Minibinder designs against a Myxococcus Imm33 domain protein

The starting design is a 75-residue minibinder that lays its first helix and first strand against an immunity protein Imm33 domain-containing protein from Myxococcus.

Starting design: GLSEKKVEKITEEIVREIAKAPANRPPGDVVLRIKIESIEETSKGTEVKGSFETKDPDSPLSKELKNIIKRILNQ

Target, possibly one domain of the full protein: MRVAVARDIREGVMPVNGLRHAVKQGGVGWFIWPGEGPLCQDTDYFVPVCIEHLDTWCPLALPFLGLPPGWRFLTDGPYVDMWFDQKIYDLPID

The predicted pose of the binder on its target:
Amino acid sequence: MRVAVARDIREGVMPVNGLRHAVKQGGVGWFIWPGEGPLCQDTDYFVPVCIEHLDTWCPLALPFLGLPPGWRFLTDGPYVDMWFDQKIYDLPID
Amino acid sequence: GLSEKKVEKITEEIVREIAKAPANRPPGDVVLRIKIESIEETSKGTEVKGSFETKDPDSPLSKELKNIIKRILNQ
């Protein structure tokens, strides 16, 4: 089971940003990246990371992985913001 | 720190409740948002600032999320 993690996540730019797409096949739909900007459209920006290794890449994302498709979060540890985004829920990815 | 551990616990409890109640979260609920903006340890206990926004405050999910937040803050 794999999560798409930004190549530069370990540089420590905060907050950690995450969203979960519904997937039609073969994935969990998580994208994790640094900062408040939008999801990067360049697929080469992300590295697939096994969930069991996510604590090495981005431990701050771990509490959120149970959120269902359509959910998003921002956190720097003490700050948490999580919400349902209907647009993400309505647009599953392949 | 201790306050970061409490934020993690609150987050895990909220995530678990959201995940286990699909019948309580219809696809059309476009406003459901939980923020924890700060958490402080004081001589009187833990104080949390945040917000909970929902379009349907009487939904079973909204009620349960409020109960989770109250329960953890009173520990």

Along the binder strand, Leu32, Ile34 and Ile36 make backbone hydrogen bonds to target Phe84, Met82 and Val80, while Arg33 forms a salt bridge with target Asp81. The binder helix covers a largely nonpolar surface, with Val7 on target Pro78, Thr11 on target Pro63 and Phe64, and Ile18 among target Leu67, Pro68 and Trp71.

All structures and changes in binding here are predictions, not measurements. Each design is made from and compared with the template, the best design so far.

With R25T and R33N, computed binding goes down. Binder Arg33 pairs with target Asp81 and lies against target Trp83, whereas the shorter, neutral Asn33 offers Asp81 only a hydrogen bond. Binder position 25 makes no lasting contact in either form, so the loss of Arg33 is the likelier cause. The starting design remains the template.

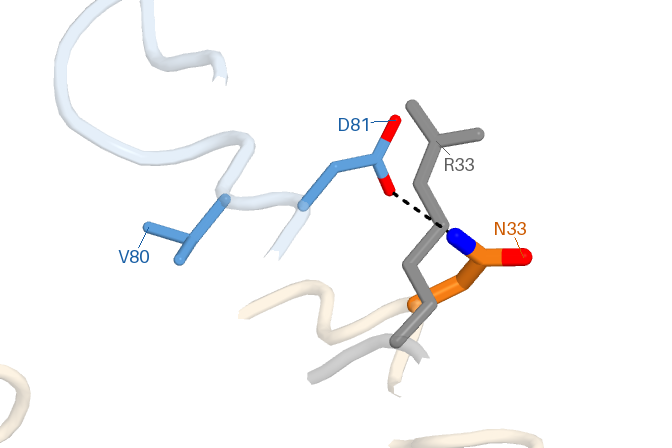
R33N near target Val80 and Asp81, with the old binder laid onto the new pose, the old side chain gray, the new one orange and target residues blue. Here and below, any dashes link polar atoms that lie close in one sampled model; the description keeps to bonds found in a majority of the models.

The design carrying R25M, L32I and R33E comes out about level in the prediction. Binder Met25 has no settled contact, and Ile32 keeps the backbone bond to target Phe84. Binder Glu33 still lies against target Trp83 but puts a negative charge beside target Asp81. The contacts do not explain why this costs so little. The swaps are not kept.

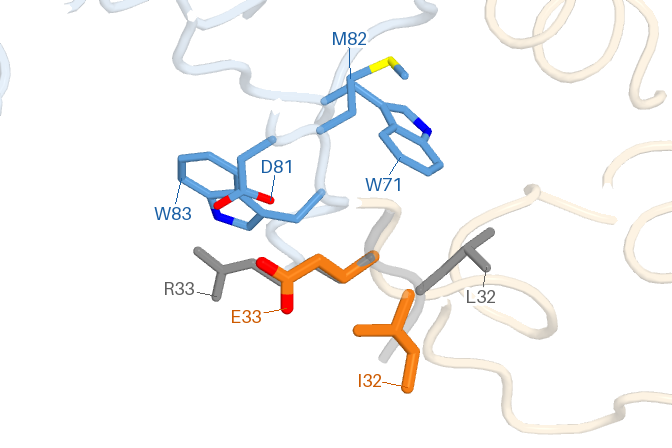
L32I and R33E with target Trp71, Asp81, Met82 and Trp83.

I36W leaves computed binding essentially unchanged. Like the isoleucine, binder Trp36 touches target Val80 and bonds to its backbone, and binder Lys35 now reaches target Tyr79. A main-chain bond needs no particular side chain, which may be why the larger ring adds little. The template stays.

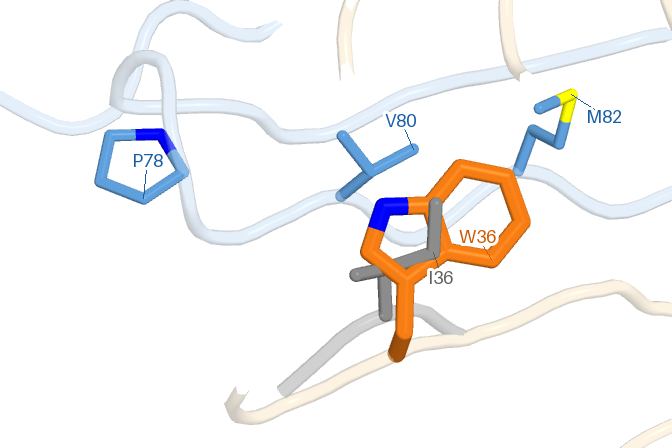
I36W beside target Pro78, Val80 and Met82.

R33E alone makes the design less likely to bind, by the model. The salt bridge to target Asp81 becomes a meeting of like charges, the contact with target Trp83 goes, and binder Ile36 no longer rests against target Val80. Repulsion is a plausible cause, though the level result alongside R25M and L32I suggests that the cost depends on context. Arg33 stays in the template.

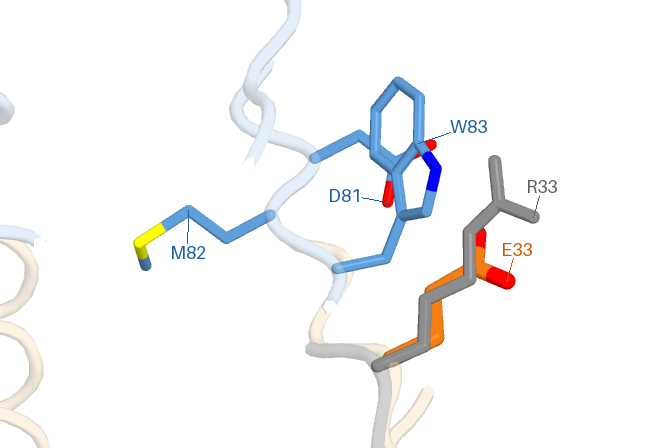
R33E beside target Asp81, Met82 and Trp83.

Together, V15I, A19I and K35Y come out far behind in the prediction. Binder Val15 sits on target Gly66 and Leu67, while Ile15 meets target Pro63, Phe64, Leu67 and Met82. Binder Ile19 only grazes the surface, and Tyr35 leaves target Asp81 for Pro78 and Tyr79. Meanwhile binder Leu32 loses its backbone bond to target Phe84, and Arg33 comes off target Trp83. The added bulk may disturb the strand pairing, but no one swap can be blamed. All are dropped.

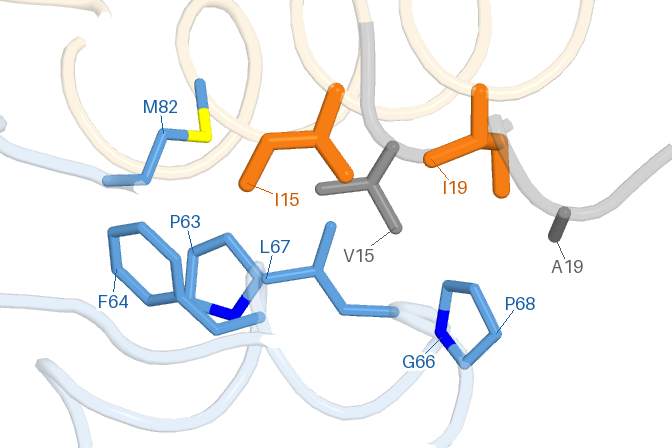
V15I and A19I with target Pro63, Phe64, Gly66, Leu67, Pro68 and Met82.

R33K with E37F is predicted to destabilize the complex. Binder Lys33 preserves both the salt bridge to target Asp81 and the contact with target Trp83, and Phe37 settles on target Tyr79, which Glu37 hardly reaches. These contacts look sound and do not account for the decline. Neither swap is kept.

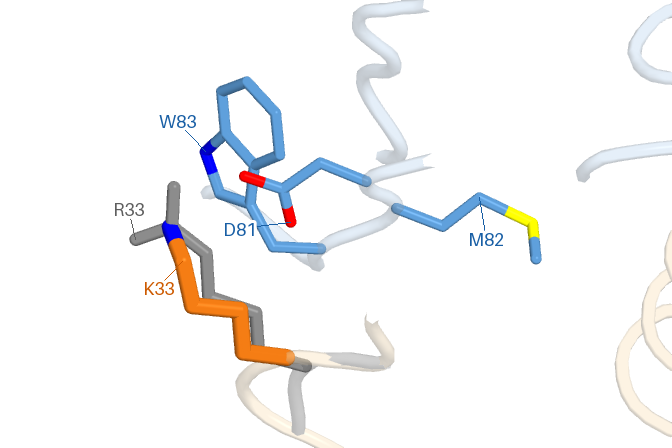
R33K beside target Asp81, Met82 and Trp83.

With G28N, computed binding goes up. Gly28, in the binder loop before the strand, has no side chain and only skims target Gln86. Asn28 hydrogen-bonds to that glutamine and leans on target Phe84. Its small amide probably suits a spot where a polar group adjoins an aromatic ring, extending the interface beyond the strand. This design becomes the template.

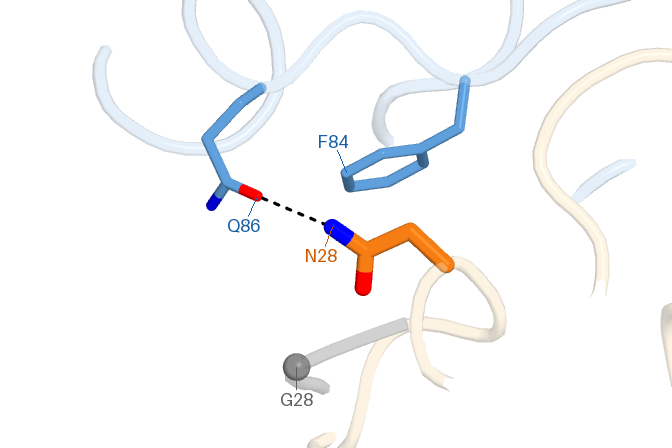
G28N with target Phe84 and Gln86, the old binder laid onto the new pose.

I14T, N28H and K35M make a design that is far less likely to bind, by the model. In the template, Ile14 touches target Met82, Asn28 engages target Phe84 and Gln86, and Lys35 lies along target Asp81. The new binder cannot be placed reliably, so its contacts are unknown. Altering helix, loop and strand together may remove too much support, and the template stands.

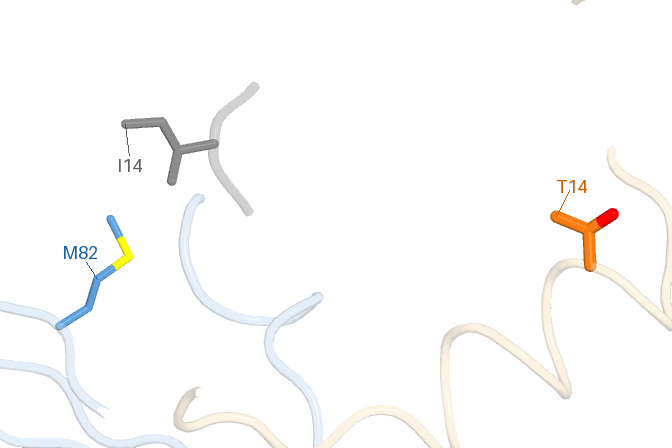
I14T beside target Met82, the variant laid onto the earlier design's pose.

Computed binding drops sharply with E8L and D29E. Binder Glu8 scarcely meets target Pro63, whereas Leu8 lies against target Pro59, Leu60 and Pro63. Binder Glu29 brushes target Trp83 and Phe84, where Asp29 has no regular partner. Other contacts appear, although binder Val7 leaves target Pro78. The size of the drop is unexplained, a reminder that more contact need not mean better predicted binding. Both swaps are discarded.

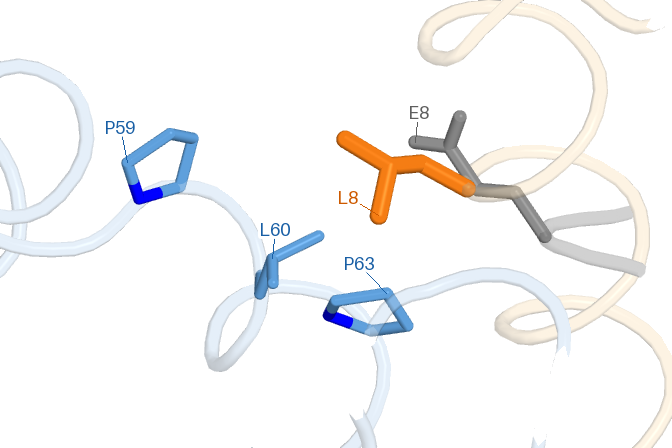
E8L with target Pro59, Leu60 and Pro63.

L32N by itself comes out behind in the prediction. Binder Asn32 makes the same backbone bond to target Phe84 as Leu32, so the contacts offer no clear reason. In this template's pose, a polar amide may be less suited than leucine to the nearby aromatic rings. The template is unchanged.

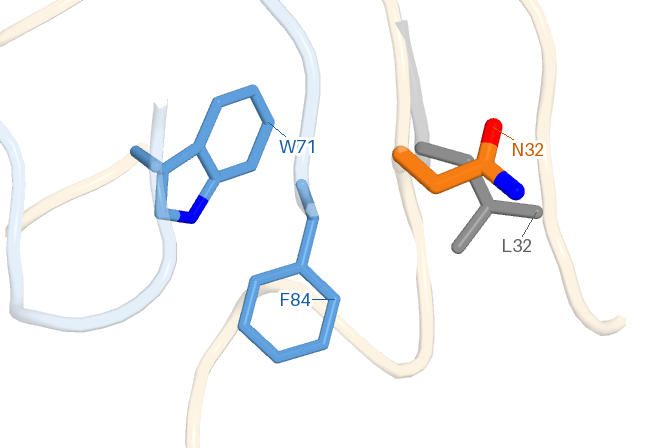
L32N near target Trp71 and Phe84.

The combination of E4Q, V7I and P26A is predicted to destabilize the complex. Binder Gln4 gains a hydrogen bond to the backbone of target Gly77, and Ile7 stays on target Pro78. In the binder loop, Ala26 gives up the contact Pro26 makes with target Tyr89. Losing the proline's ring and stiffness could outweigh the new bond, though the swaps are not tested separately. None is kept.

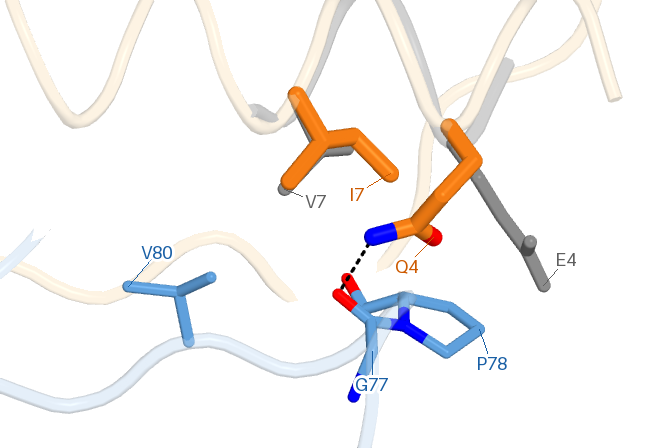
V7I and E4Q with target Gly77, Pro78 and Val80.

I18K, P27W and E37W send computed binding far down. Binder Ile18 nestles among target Leu67, Pro68 and Trp71, but Lys18 finds no stable partner. Binder Trp27 instead covers target Pro68, Trp71 and Phe84, and Trp37 meets target Tyr79. The binder moves, taking its Thr11 off target Pro63 and Phe64. A charge facing a nonpolar patch is a likely liability, although the bulky tryptophans may contribute. The template holds.

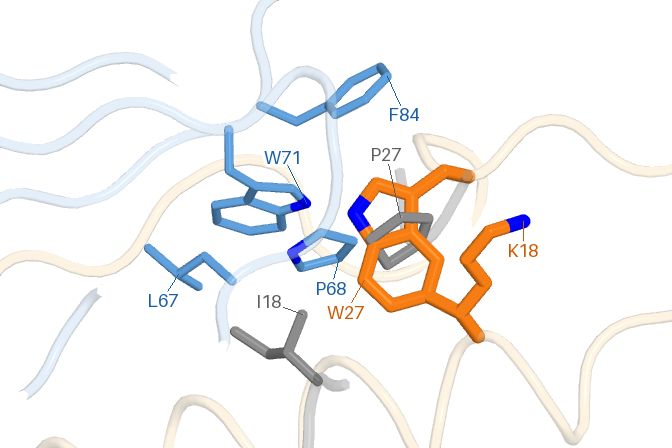
P27W and I18K with target Leu67, Pro68, Trp71 and Phe84.

The I34W design is about as likely to bind as the template, by the model. Binder Ile34 touches target Trp71 and Met82 and bonds to the Met82 backbone. Trp34 touches target Val80 and Met82 and bonds to Val80 instead. The binder seems to make room for the ring by repositioning, trading some helix contacts for others. The swap is not carried forward.

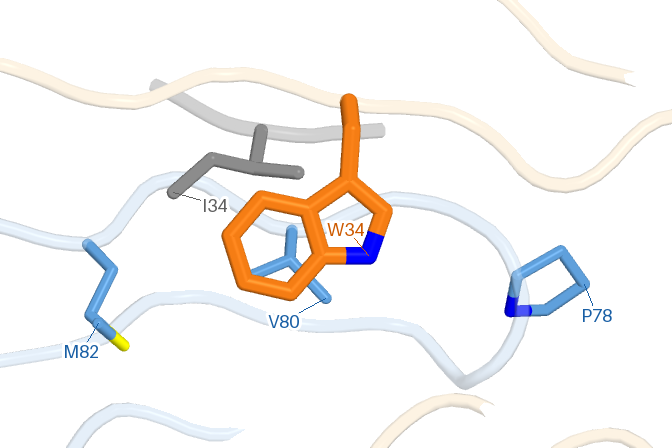
I34W with target Pro78, Val80 and Met82, the old binder laid onto the new pose.

P22L with S62V is predicted to stabilize the complex. Binder Pro22 has no consistent contact, while Leu22 reaches target Pro68 and Trp71. The helix reseats, bringing binder Val15 onto target Pro63 and Val80 and binder Ile18 onto target Met82, as Val7 and Thr11 give up earlier contacts. Leucine suits both a helix and a nonpolar patch, making it the likelier contributor. Binder position 62 stays off the interface, but an indirect effect is possible. Both swaps join G28N in the template.

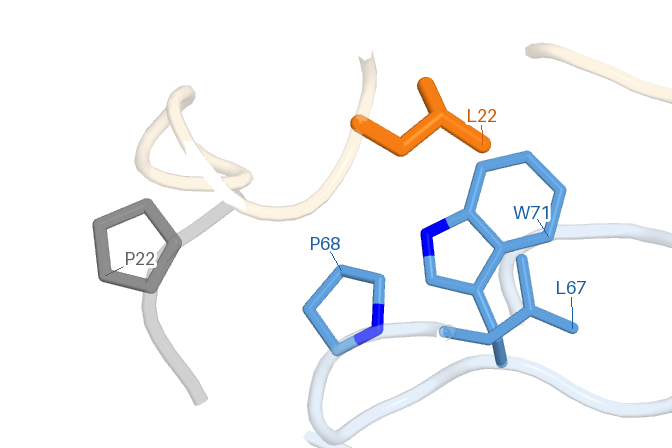
P22L with target Leu67, Pro68 and Trp71, the old binder laid onto the new pose.

Computed binding holds about steady with K49I. This position is on the binder's second strand, where neither lysine nor isoleucine engages the target, and that probably explains the indifference despite small rearrangements elsewhere. The template keeps Lys49.

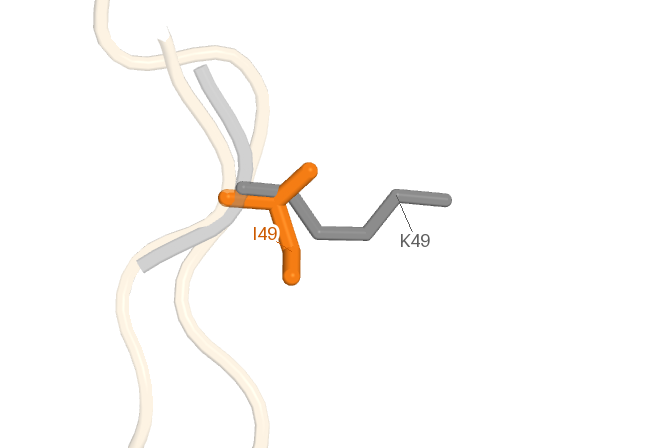
K49I, with no target residue close enough to draw.

The design with E12S, V15T and L32N comes out ahead in the prediction. Binder Ser12 largely withdraws from target Pro63, which Glu12 contacts. Binder Thr15, similar in shape to valine, retains target Pro63, Phe64 and Met82 but not Val80. Binder Asn32 keeps the backbone bond to target Phe84 and releases target Trp71, which binder Ile34 now touches. Binder Val7 and Asn28 regain target Pro78 and Phe84, respectively. Since L32N alone falls behind on an earlier template, its effect may depend on the reseated helix or its companion swaps, and none can be credited individually. All three enter the template.

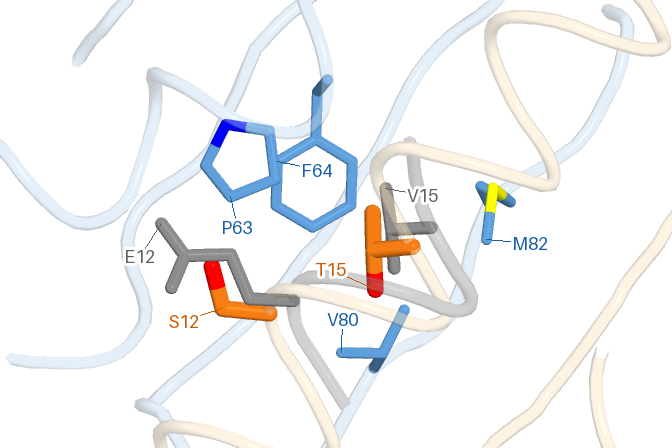
V15T and E12S with target Pro63, Phe64, Val80 and Met82.

The best design overall carries E12S, V15T, P22L, G28N, L32N and S62V. It comes out far ahead of the start in the prediction, and its interface is modelled with confidence.

Final design: GLSEKKVEKITSEITREIAKALANRPPNDVVNRIKIESIEETSKGTEVKGSFETKDPDSPLVKELKNIIKRILNQ

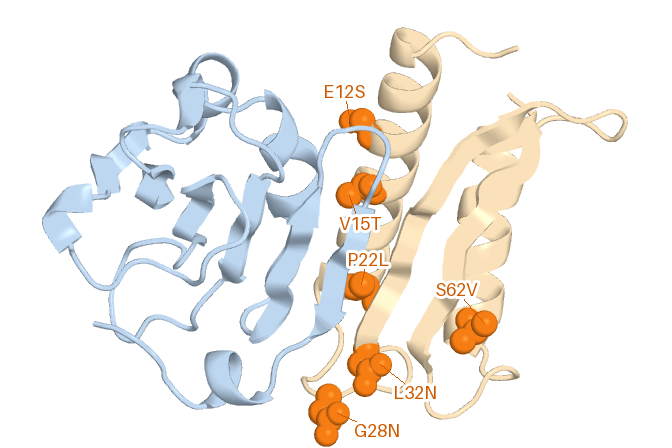
The whole final complex, with the target pale blue, the binder pale orange and side chains that differ from the start as orange spheres.

The predictions favor a binder strand whose positions 32, 34 and 36 pair with the backbone of target Phe84, Met82 and Val80. Isoleucine suffices at binder positions 34 and 36, where tryptophan adds nothing evident. Arginine at binder position 33 serves both target Asp81 and Trp83, and no design replacing it comes out ahead. In the binder loop, asparagine at 28, beside target Phe84, is the one gain traced to a single swap.

On the binder helix, the predictions favor compact, uncharged side chains: Val7 and Thr11 at target Pro78, Thr15 at target Pro63 and Phe64, Ile18 at target Met82, and Leu22 at target Leu67 and Trp71. They lean against an acid facing target Asp81 and, on the evidence of combined swaps, against a charge at binder position 18, the loss of binder Pro26, and extra bulk that gains contacts at the expense of the strand pairing.